An aspartate flanked by two isoleucines marks the site studied here on a DUF3303 domain-containing protein from Methanosarcinaceae. Its acidic side chain lies on a β-strand, beside a loop that mixes greasy and charged residues. The binder is a helical miniprotein of 94 residues. All structures and binding effects described here are model predictions, and none is an experimental finding.

The target sequence is: MLFLDISTWDPAERDKVMEHFKKLEVPDGIDIINQWIDLSGNRYFVLYEAESAEAYGAFNLPWTDICIIDSVPVMEAAEFMQLLPKYK

The starting binder sequence is: GFAALDRLVIEAAARILGADPDDYAREFGATLARIPPMELYRIRRRLRGHRDDPRAREAVEVLRLRNAIPIMFNREYQERKLLAAARRLERVLR

Predicted structure:
């Protein structure tokens, strides 16, 4: 399943967030597609696939004490348009 | 320094997916860095469709780990895992 995670932190936490990035290890079952840093300074965006709940947890839980994570399940728009009619 | 690894996995992916020779350089290029991230993800998805092919499984793992290098700040850990995956891919391509 694909997720777009929008992680937001308080400016006071920025140094901790940067230290976390320095230690970041990609867990088994996580396939990072792309990532961006908000130029206003306090958000991070990552598009990734997680193969299981365990992989999702391993990727996100280490951040939950310093960030608010808005984790959104997503699909490519063309693929979504094929899916929607099946559930009318 | 990942030119040799990039060539290995690009050639393996092209071979497994039966890439059109006219489209080969455009789709797979000479380096992974020139391929758009979403296109690399679609290549990994296509390879995952070859579920019973150990070449496809190992190519996917190399691509996944290689794609994380520019993102990851803990390069030693990631590079160690990537090297192990590359050795497995080399073995299954023989």
């Amino acid at each position: 399943m694909l997720f777009l995670d929008i992680s937001t932190w308080d400016p006071a936490e920025r140094d901790k967030v940067m230290e976390h990035f320095k230690k970041l290890e990609v867990p088994d079952g996580i396939d990072i597609i792309n990532q961006w840093i908000d130029l206003s300074g306090n958000r991070y965006f990552v598009l990734y696939e997680a193969e299981s709940a365990e992989a999702y947890g391993a990727f996100n839980l280490p951040w939950t004490d310093i960030c608010i994570i808005d984790s959104v399940p997503v699909m490519e728009a063309a693929e979504f348009m094929q899916l929607l009619p099946k559930y009318k | 320094g990942f030119a040799a690894l990039d060539r290995l996995v690009i050639e393996a992916a092209a071979r497994i997916l039966g890439a059109d020779p006219d489209d080969y350089a455009r789709e797979f290029g000479a380096t992974l860095a020139r391929i758009p991230p979403m296109e690399l993800y679609r290549i990994r998805r296509r390879l995952r469709g070859h579920r019973d092919d150990p070449r496809a499984r190992e190519a996917v793992e190399v691509l996944r780990l290689r794609n994380a290098i520019p993102i990851m700040f803990n390069r030693e850990y990631q590079e160690r895992k990537l090297l192990a995956a590359a050795r497995r891919l080399e073995r299954v391509l023989r």

Helix 3 of the binder presents Arg42, Arg44, Arg45 and Arg48 to the target's acidic Asp31, Glu49, Glu76 and Glu79. Helix 4 runs along target residues 27 to 35, and the binder's following loop meets target residues 21 to 26. Each round mutates the best binder so far, called the template, and is judged against it.

Round 1 introduces Tyr41Gln/Arg42Tyr, and the predicted binding affinity declines sharply. In helix 3 of the template, Tyr41 rests against target Leu2, Ile33 and Glu49 and hydrogen bonds to that glutamate, while Arg42 forms a salt bridge with target Glu76. The variant cannot be placed reliably on the target. Glutamine lacks the broad aromatic face and tyrosine lacks the positive charge, so either mutation could be responsible.

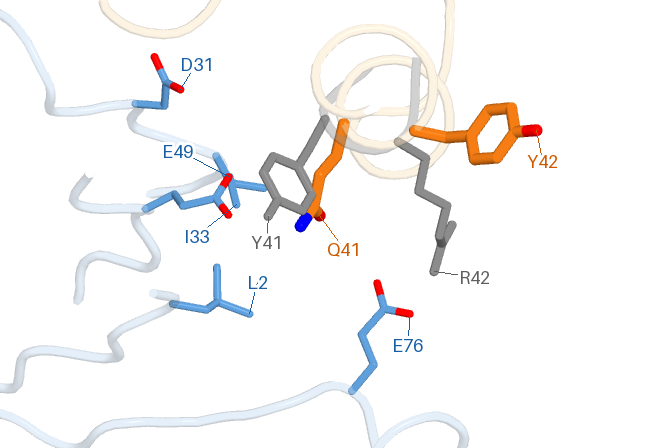
Tyr41Gln/Arg42Tyr near target Leu2, Asp31, Ile33, Glu49 and Glu76, with old side chains in gray, new ones in orange and target residues in blue. Here and below, any dashes link polar atoms that lie close in one sampled model; the discussion ignores those that don't recur across predictions.

According to the prediction, Arg44Met/Met72Gln makes the binder worse at holding the target in round 2. Methionine at position 44 in helix 3 still lies against target Asp31 but cannot reproduce arginine's salt bridge. In the binder's loop, Met72 nestles against target Leu24, Glu25 and Val26, whereas the more polar glutamine finds no lasting partner. The bridge from binder Arg48 to target Glu49 also disappears. Both electrostatic and nonpolar losses may contribute.

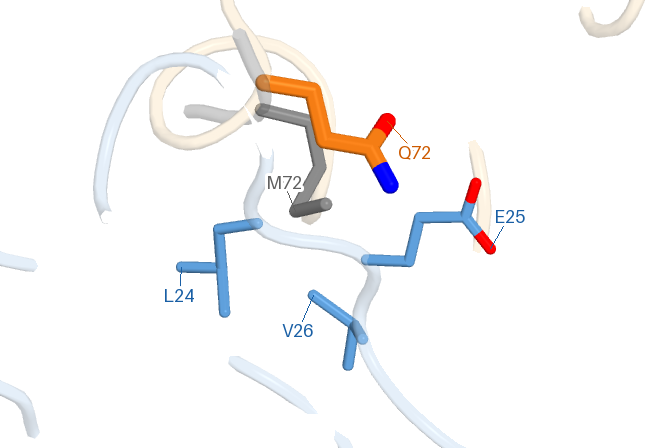
Met72Gln beside target Leu24, Glu25 and Val26.

For the binder carrying Leu93Ala in round 3, the predicted association is on par with the template. Position 93 lies at the far end of helix 5, and neither side chain engages the target, which probably explains the indifference. The starting design remains the template.

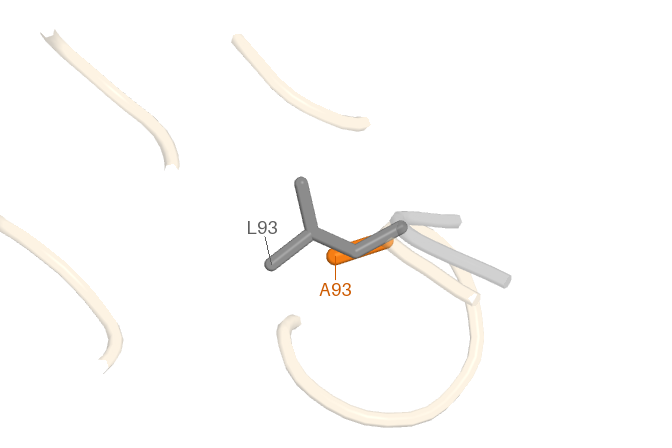
Leu93Ala, with no target residue near enough to be drawn.

Ala14Gly, in round 4, appears inconsequential for predicted binding. This helix 1 position makes no sustained contact with the target before or after mutation. Glycine generally destabilizes helices, but no such cost shows in the outcome. Alanine is retained.

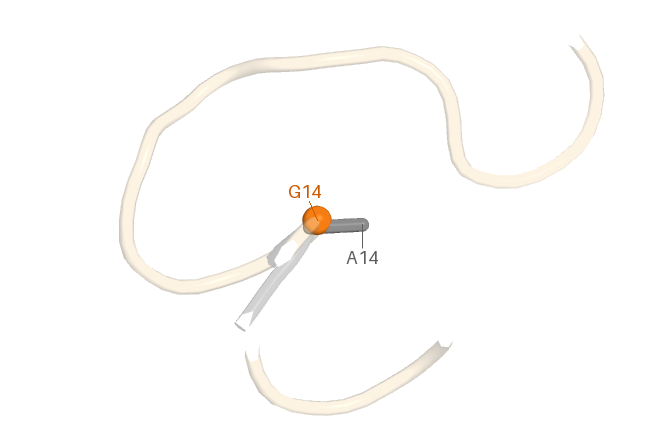
Ala14Gly, with no target residue in drawing range.

With Asn74Glu in round 5, affinity for the target is expected to decrease. The binder's loop residue Asn74 touches target Lys23 and Glu25 and hydrogen bonds to the latter. Glutamate makes only a backbone-to-backbone hydrogen bond with target Lys22, and the salt bridge from binder Lys81 to target Asp28 is lost. A plausible cause is the new negative charge, placed where the target already presents Glu25.

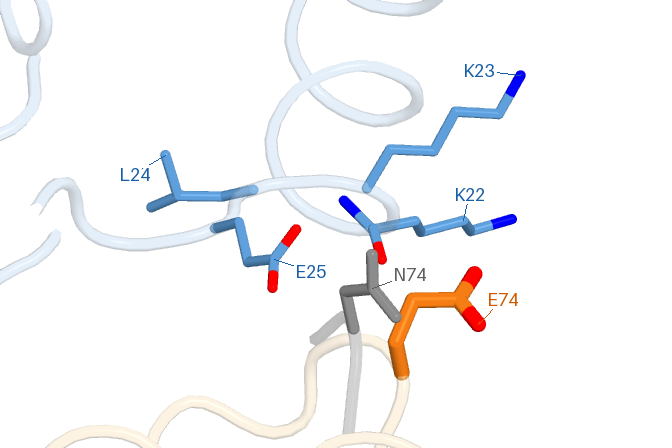
Asn74Glu beside target Lys22, Lys23, Leu24 and Glu25.

For the Arg42Met/Arg64Asp variant of round 6, the computed affinity falls steeply. Methionine removes the charge that pairs with target Glu76. In helix 4, Arg64 bridges to target Asp28, lies against Asp31 and donates hydrogen bonds to the backbone of Pro27 and Ile30. An aspartate there would face acids and carbonyl oxygens with a charge of the opposing character to the one they attract. No dependable bound arrangement emerges, and the cost cannot be divided between the mutations.

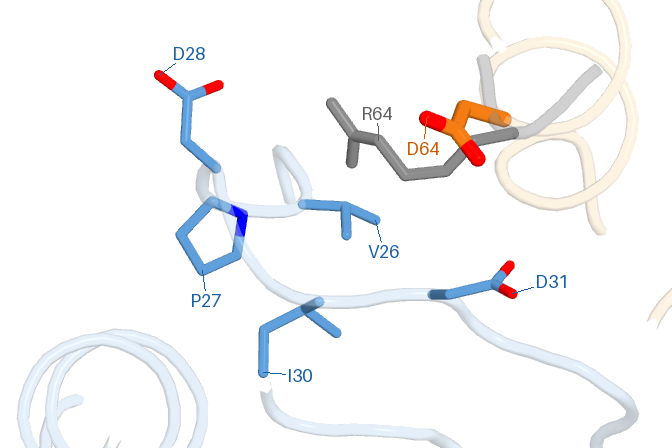
Arg64Asp near target Pro27, Asp28, Ile30 and Asp31.

In round 7, the prediction is that Asn74Tyr leaves the binder no better or worse at holding the target. Tyrosine gives up the hydrogen bond to target Glu25 and only grazes Phe21 and Lys22. Binder Lys81 again parts from target Asp28, while binder Met38 gains contact with target Ile33. Since both substitutions at position 74 lose that hydrogen bond and that bridge, charge is the likelier reason for glutamate's penalty. The template keeps asparagine.

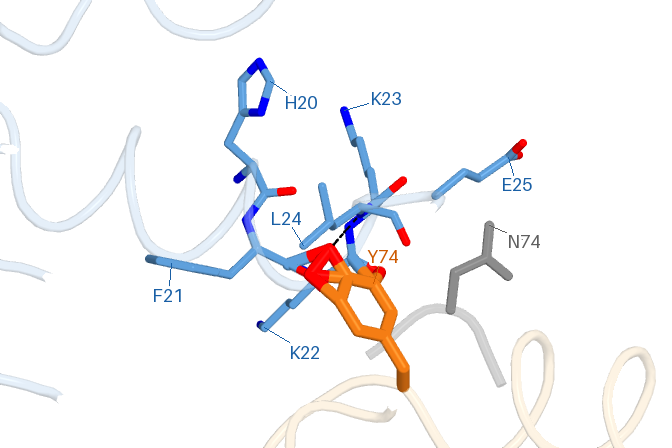
Asn74Tyr alongside target Phe21, Lys22, Lys23 and Glu25.

For the binder carrying Arg44His in round 8, association is predicted to be strongly disfavored relative to the template. The contact and salt bridge with target Asp31 give way to a complex with no well-defined geometry. Histidine is shorter than arginine and mostly neutral, and this single mutation shows that position 44 matters in its own right. Reach and charge probably both count, since the long, flexible methionine of round 2 still manages to touch Asp31.

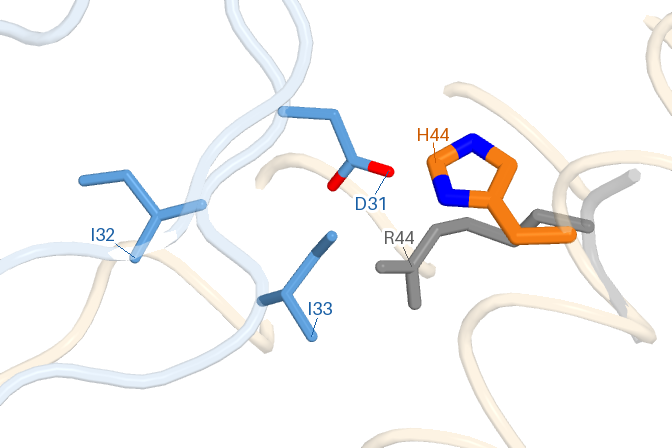
Arg44His next to target Asp31, Ile32 and Ile33.

Round 9 tests Arg48Ser/Ile71Val, which appears detrimental to modelled binding. Arg48 in helix 3 bridges to both Asp31 and Glu49 of the target, a span that the small, neutral serine could not cover. Valine shortens the helix 4 side chain that leans on target Gln35. The variant's placement is uncertain, so these explanations rest on the template's contacts alone.

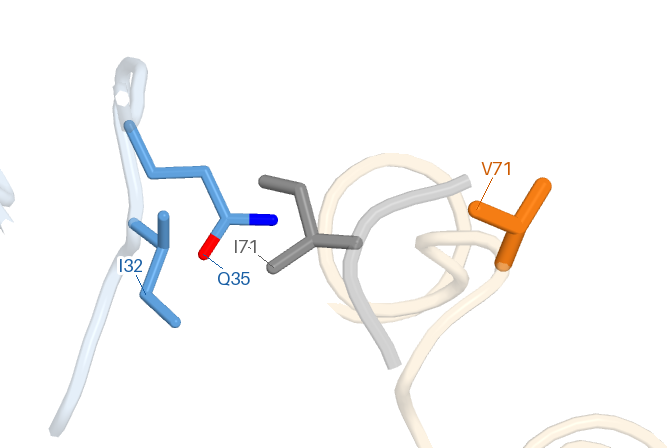
Ile71Val, laid onto the earlier design's pose, near target Ile32 and Gln35.

With Met38Arg/Met72Leu in round 10, affinity is expected to drop substantially. Met38 in helix 3 lies against target Glu76, and Met72 covers target Leu24 through Val26. An arginine near an acid and a leucine on a greasy patch both sound reasonable, yet the variant finds no convincing position on the target. The contacts do not explain why, although the unbranched shape of methionine may matter.

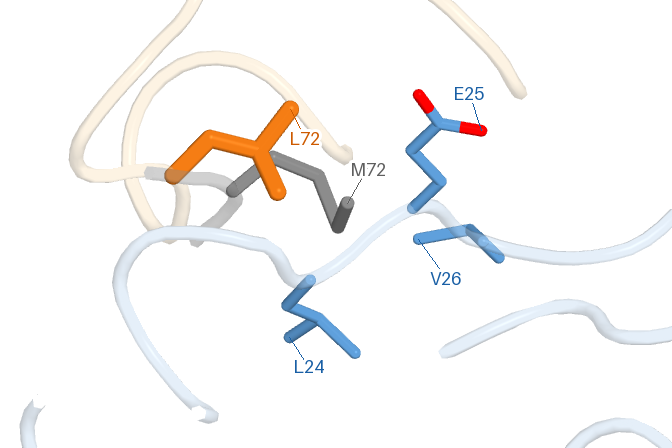
Met72Leu by target Leu24, Glu25 and Val26.

For the Pro70Glu variant of round 11, the predicted affinity improves. Neither residue at this helix 4 position holds a contact with the target, but the neighbors gain some. Binder Asn67 adds a hydrogen bond to the backbone of target Ile33, Ile71 meets target Asn34, and Met72 reaches target Ile32. Proline lacks the amide hydrogen that a regular helix uses, so replacing it may let this segment settle against the strand. The gain comes even though binder Arg64 and Lys81 lose their bridges to target Asp28. This variant becomes the template.

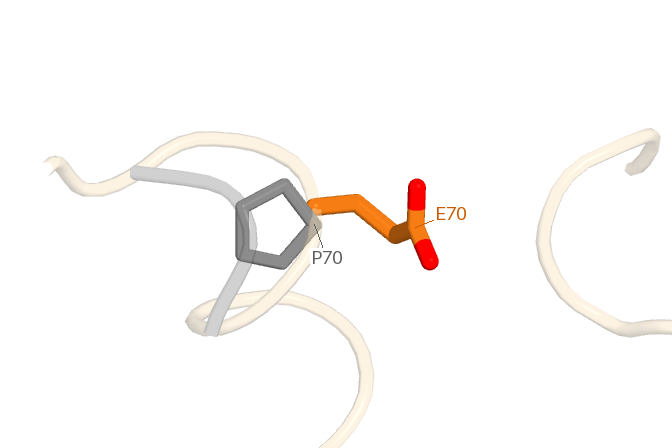
Pro70Glu, with no target residue close enough to appear.

According to the prediction for round 12, Arg44Gln/Arg48Asp makes the binder far worse at holding the target. Both arginines pair with target Asp31, and Arg48 also pairs with target Glu49. The mutations neutralize one charge and reverse the other, presumably turning attraction into repulsion. The binder no longer has a credible docking position.

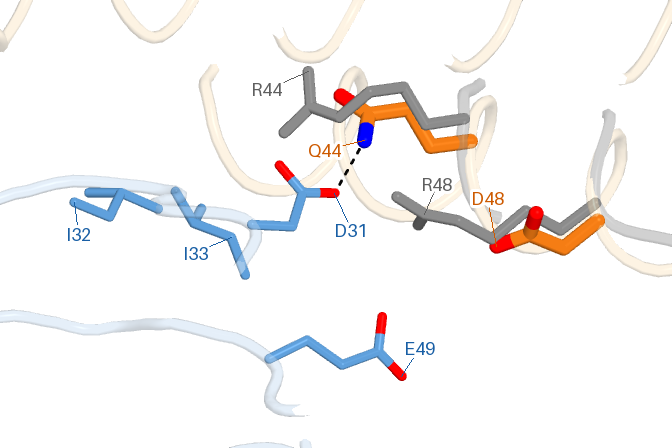
Arg44Gln/Arg48Asp near target Asp31, Ile32, Ile33 and Glu49.

For the binder carrying Arg48His/Asn67Leu in round 13, the modelled association is disfavored relative to the template. Histidine drops the bridges to target Asp31 and Glu49. Leucine has no polar side-chain group to replace the hydrogen bonds from Asn67 to the backbone of target Ile32 and Ile33. Neither new residue keeps hold of the target, and binder Ile71 and Met72 lose some of their packing. The bridges to target Asp28 return but evidently do not compensate.

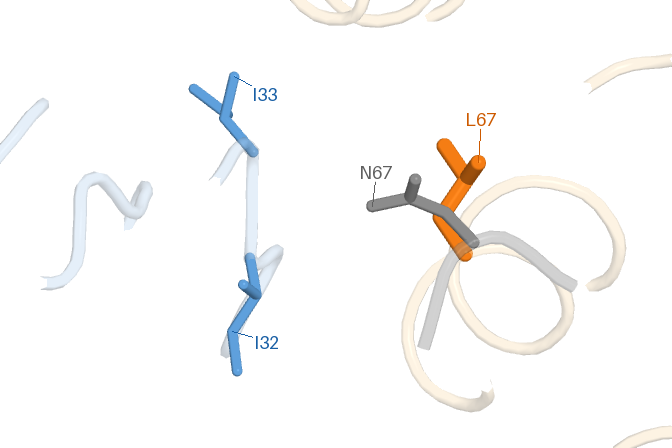
Asn67Leu beside target Ile32 and Ile33.

Arg44Asn/Phe73Met, in round 14, appears highly detrimental to predicted binding. Asparagine is too short and too neutral to mimic arginine at target Asp31, and methionine removes the loop's aromatic ring from target Phe21. No trustworthy complex results. Given round 8, the change at position 44 might suffice, so little can be concluded about position 73.

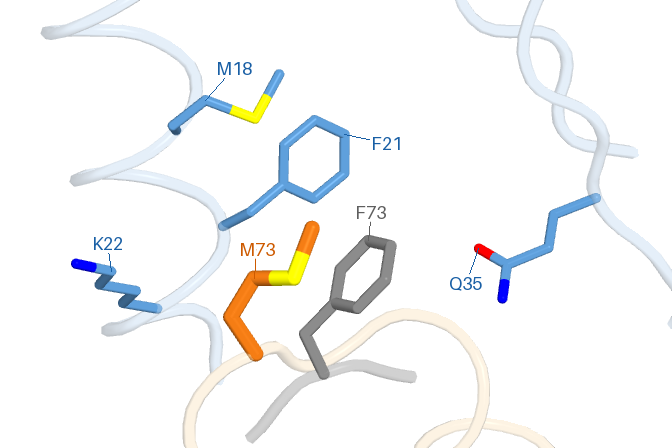
Phe73Met near target Met18, Phe21, Lys22 and Gln35.

With Arg64Tyr/Phe73Val in round 15, affinity will probably decrease, according to the model. Tyrosine preserves the hydrogen bond to the backbone of target Ile30, but loses arginine's contact with Asp31 and brings no positive charge. Valine touches target Lys22 in place of Phe21. Binder Asn67 also loses its bond to the target Ile33 backbone. Preserving a hydrogen bond seems insufficient when the surrounding fit changes, though neither mutation can be singled out.

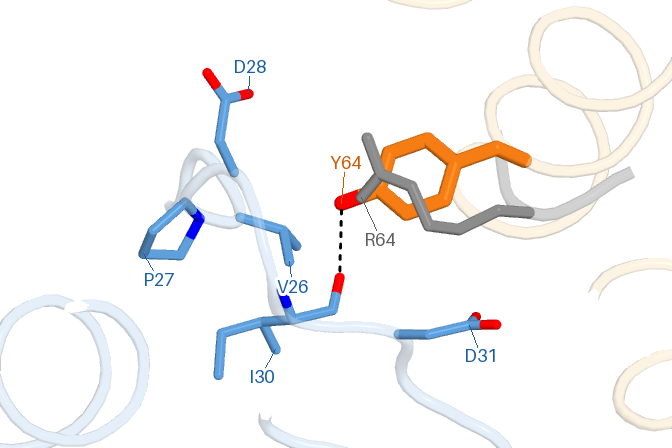
Arg64Tyr near target Pro27, Asp28, Ile30 and Asp31.

For the Ala12Leu/Asn67Arg variant of round 16, the computed affinity rises. Position 12 in helix 1 stays clear of the target. Arg67 keeps the hydrogen bond to the backbone of target Ile33 and trades the one to Ile32 for a bond with Asn34. Elsewhere, binder Arg64 and Lys81 regain their bridges to target Asp28, and binder Gln78 touches target Val26. A long, positive hydrogen-bond donor plausibly suits this acidic surface, but an indirect contribution from Leu12 cannot be excluded. Both mutations enter the template.

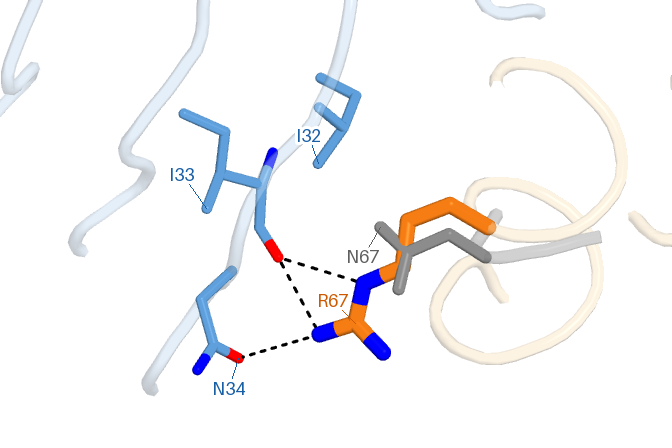
Asn67Arg alongside target Ile32, Ile33 and Asn34.

In round 17, Arg45Lys is predicted to leave the binder's hold on the target about the same. Lysine preserves the salt bridge from helix 3 to target Glu79, suggesting that either long basic side chain can serve here. The template keeps arginine.

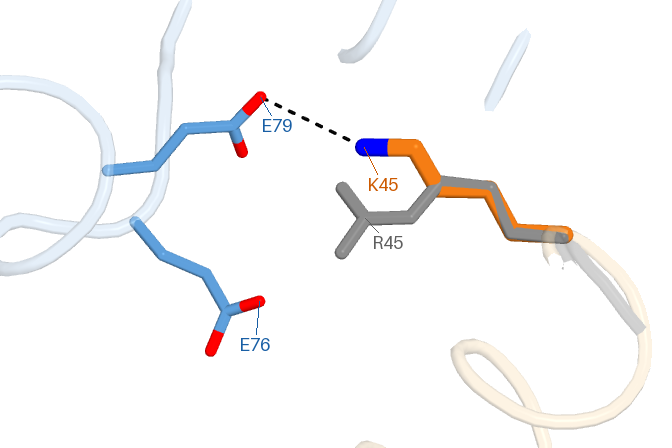
Arg45Lys near target Glu76 and Glu79.

For the binder carrying Glu61Lys/Ile71Gln in round 18, the predicted association is less favorable than the template's. In helix 4, Lys61 removes a like-charge encounter with target Asp28 but finds no partner of its own. Gln71 touches target Ile32 and Gln35 and hydrogen bonds to the latter, while giving up isoleucine's contact with Asn34. Meanwhile binder Arg48 exchanges target Asp31 for Glu51, and binder Arg64 loses its links to target Pro27 and Asp28. The local gains may be outweighed by this disturbance of the arginines.

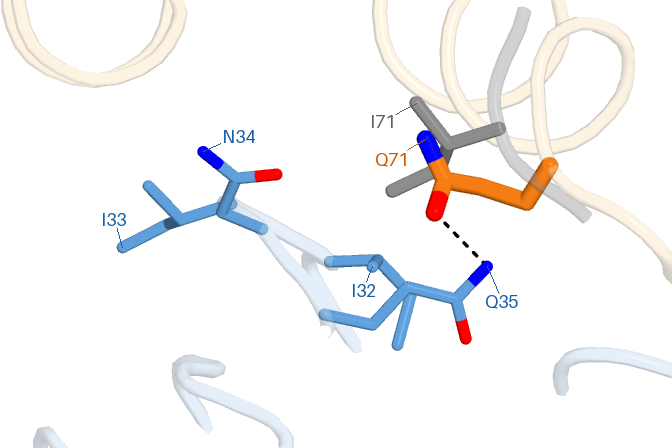
Ile71Gln beside target Ile32, Ile33, Asn34 and Gln35.

Ala68Gln/Glu79Arg, in round 19, appears beneficial to predicted binding. Ala68 in helix 4 only brushes target Val26, whereas the longer glutamine settles against it. Binder Tyr77 gains a hydrogen bond to the backbone of the same valine, although Arg64 releases target Pro27 and Ile71 loses its packing on target Ile32 and Asn34. The binder's own position 79, in helix 5, has no steady contact in either form, but its charge reversal could help at a distance against an acidic site. The two effects are not separated, and both mutations are kept.

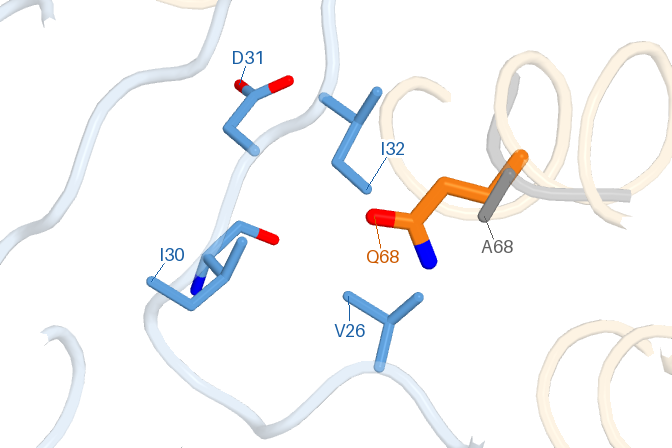
Ala68Gln near target Val26, Ile30, Asp31 and Ile32.

The best design overall carries Ala12Leu/Asn67Arg/Ala68Gln/Pro70Glu/Glu79Arg. It is predicted to bind far better than the starting design, and its interface is modelled with confidence.

Its sequence is: GFAALDRLVIELAARILGADPDDYAREFGATLARIPPMELYRIRRRLRGHRDDPRAREAVEVLRLRRQIEIMFNREYQRRKLLAAARRLERVLR

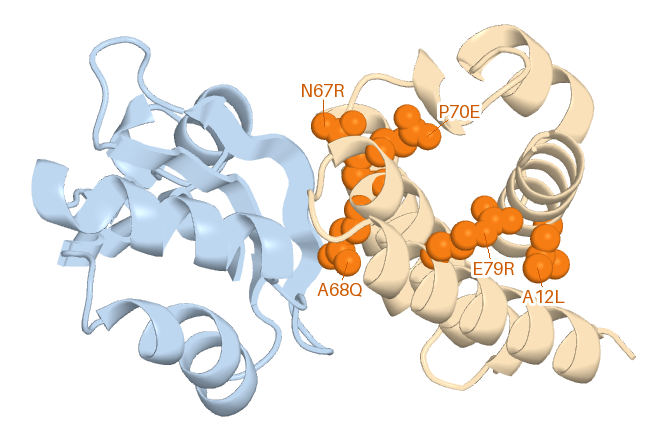
The final complex, with the target in pale blue, the binder in pale orange and side chains that differ from the start as orange spheres.

The predictions favor a binder that answers this target's acids with long, positive side chains. Arg44, facing target Asp31, has the most direct support. Around it, the best design keeps Arg48 for target Asp31 and Glu49, Arg42 for target Glu76, and Arg64 for target Asp28 and the Ile30 backbone, although these are tested only in paired mutations. Position 45 accepts arginine or lysine opposite target Glu79.

Beside these charges, the favored interface places Tyr41 on target Leu2, Ile33 and Glu49, Met38 on target Ile33 and Glu76, Met72 on target Leu24, Val26 and Ile32, and Phe73 on target Phe21. Helix 4 fares best with a long hydrogen-bond donor at 67, a side chain that reaches target Val26 at 68, glutamate in place of proline at 70, and isoleucine retained at 71. The predictions argue against shortening, neutralizing or reversing the arginines around target Asp31, against an acid at binder position 74, and against trading the loop's nonpolar contacts for polar or smaller side chains.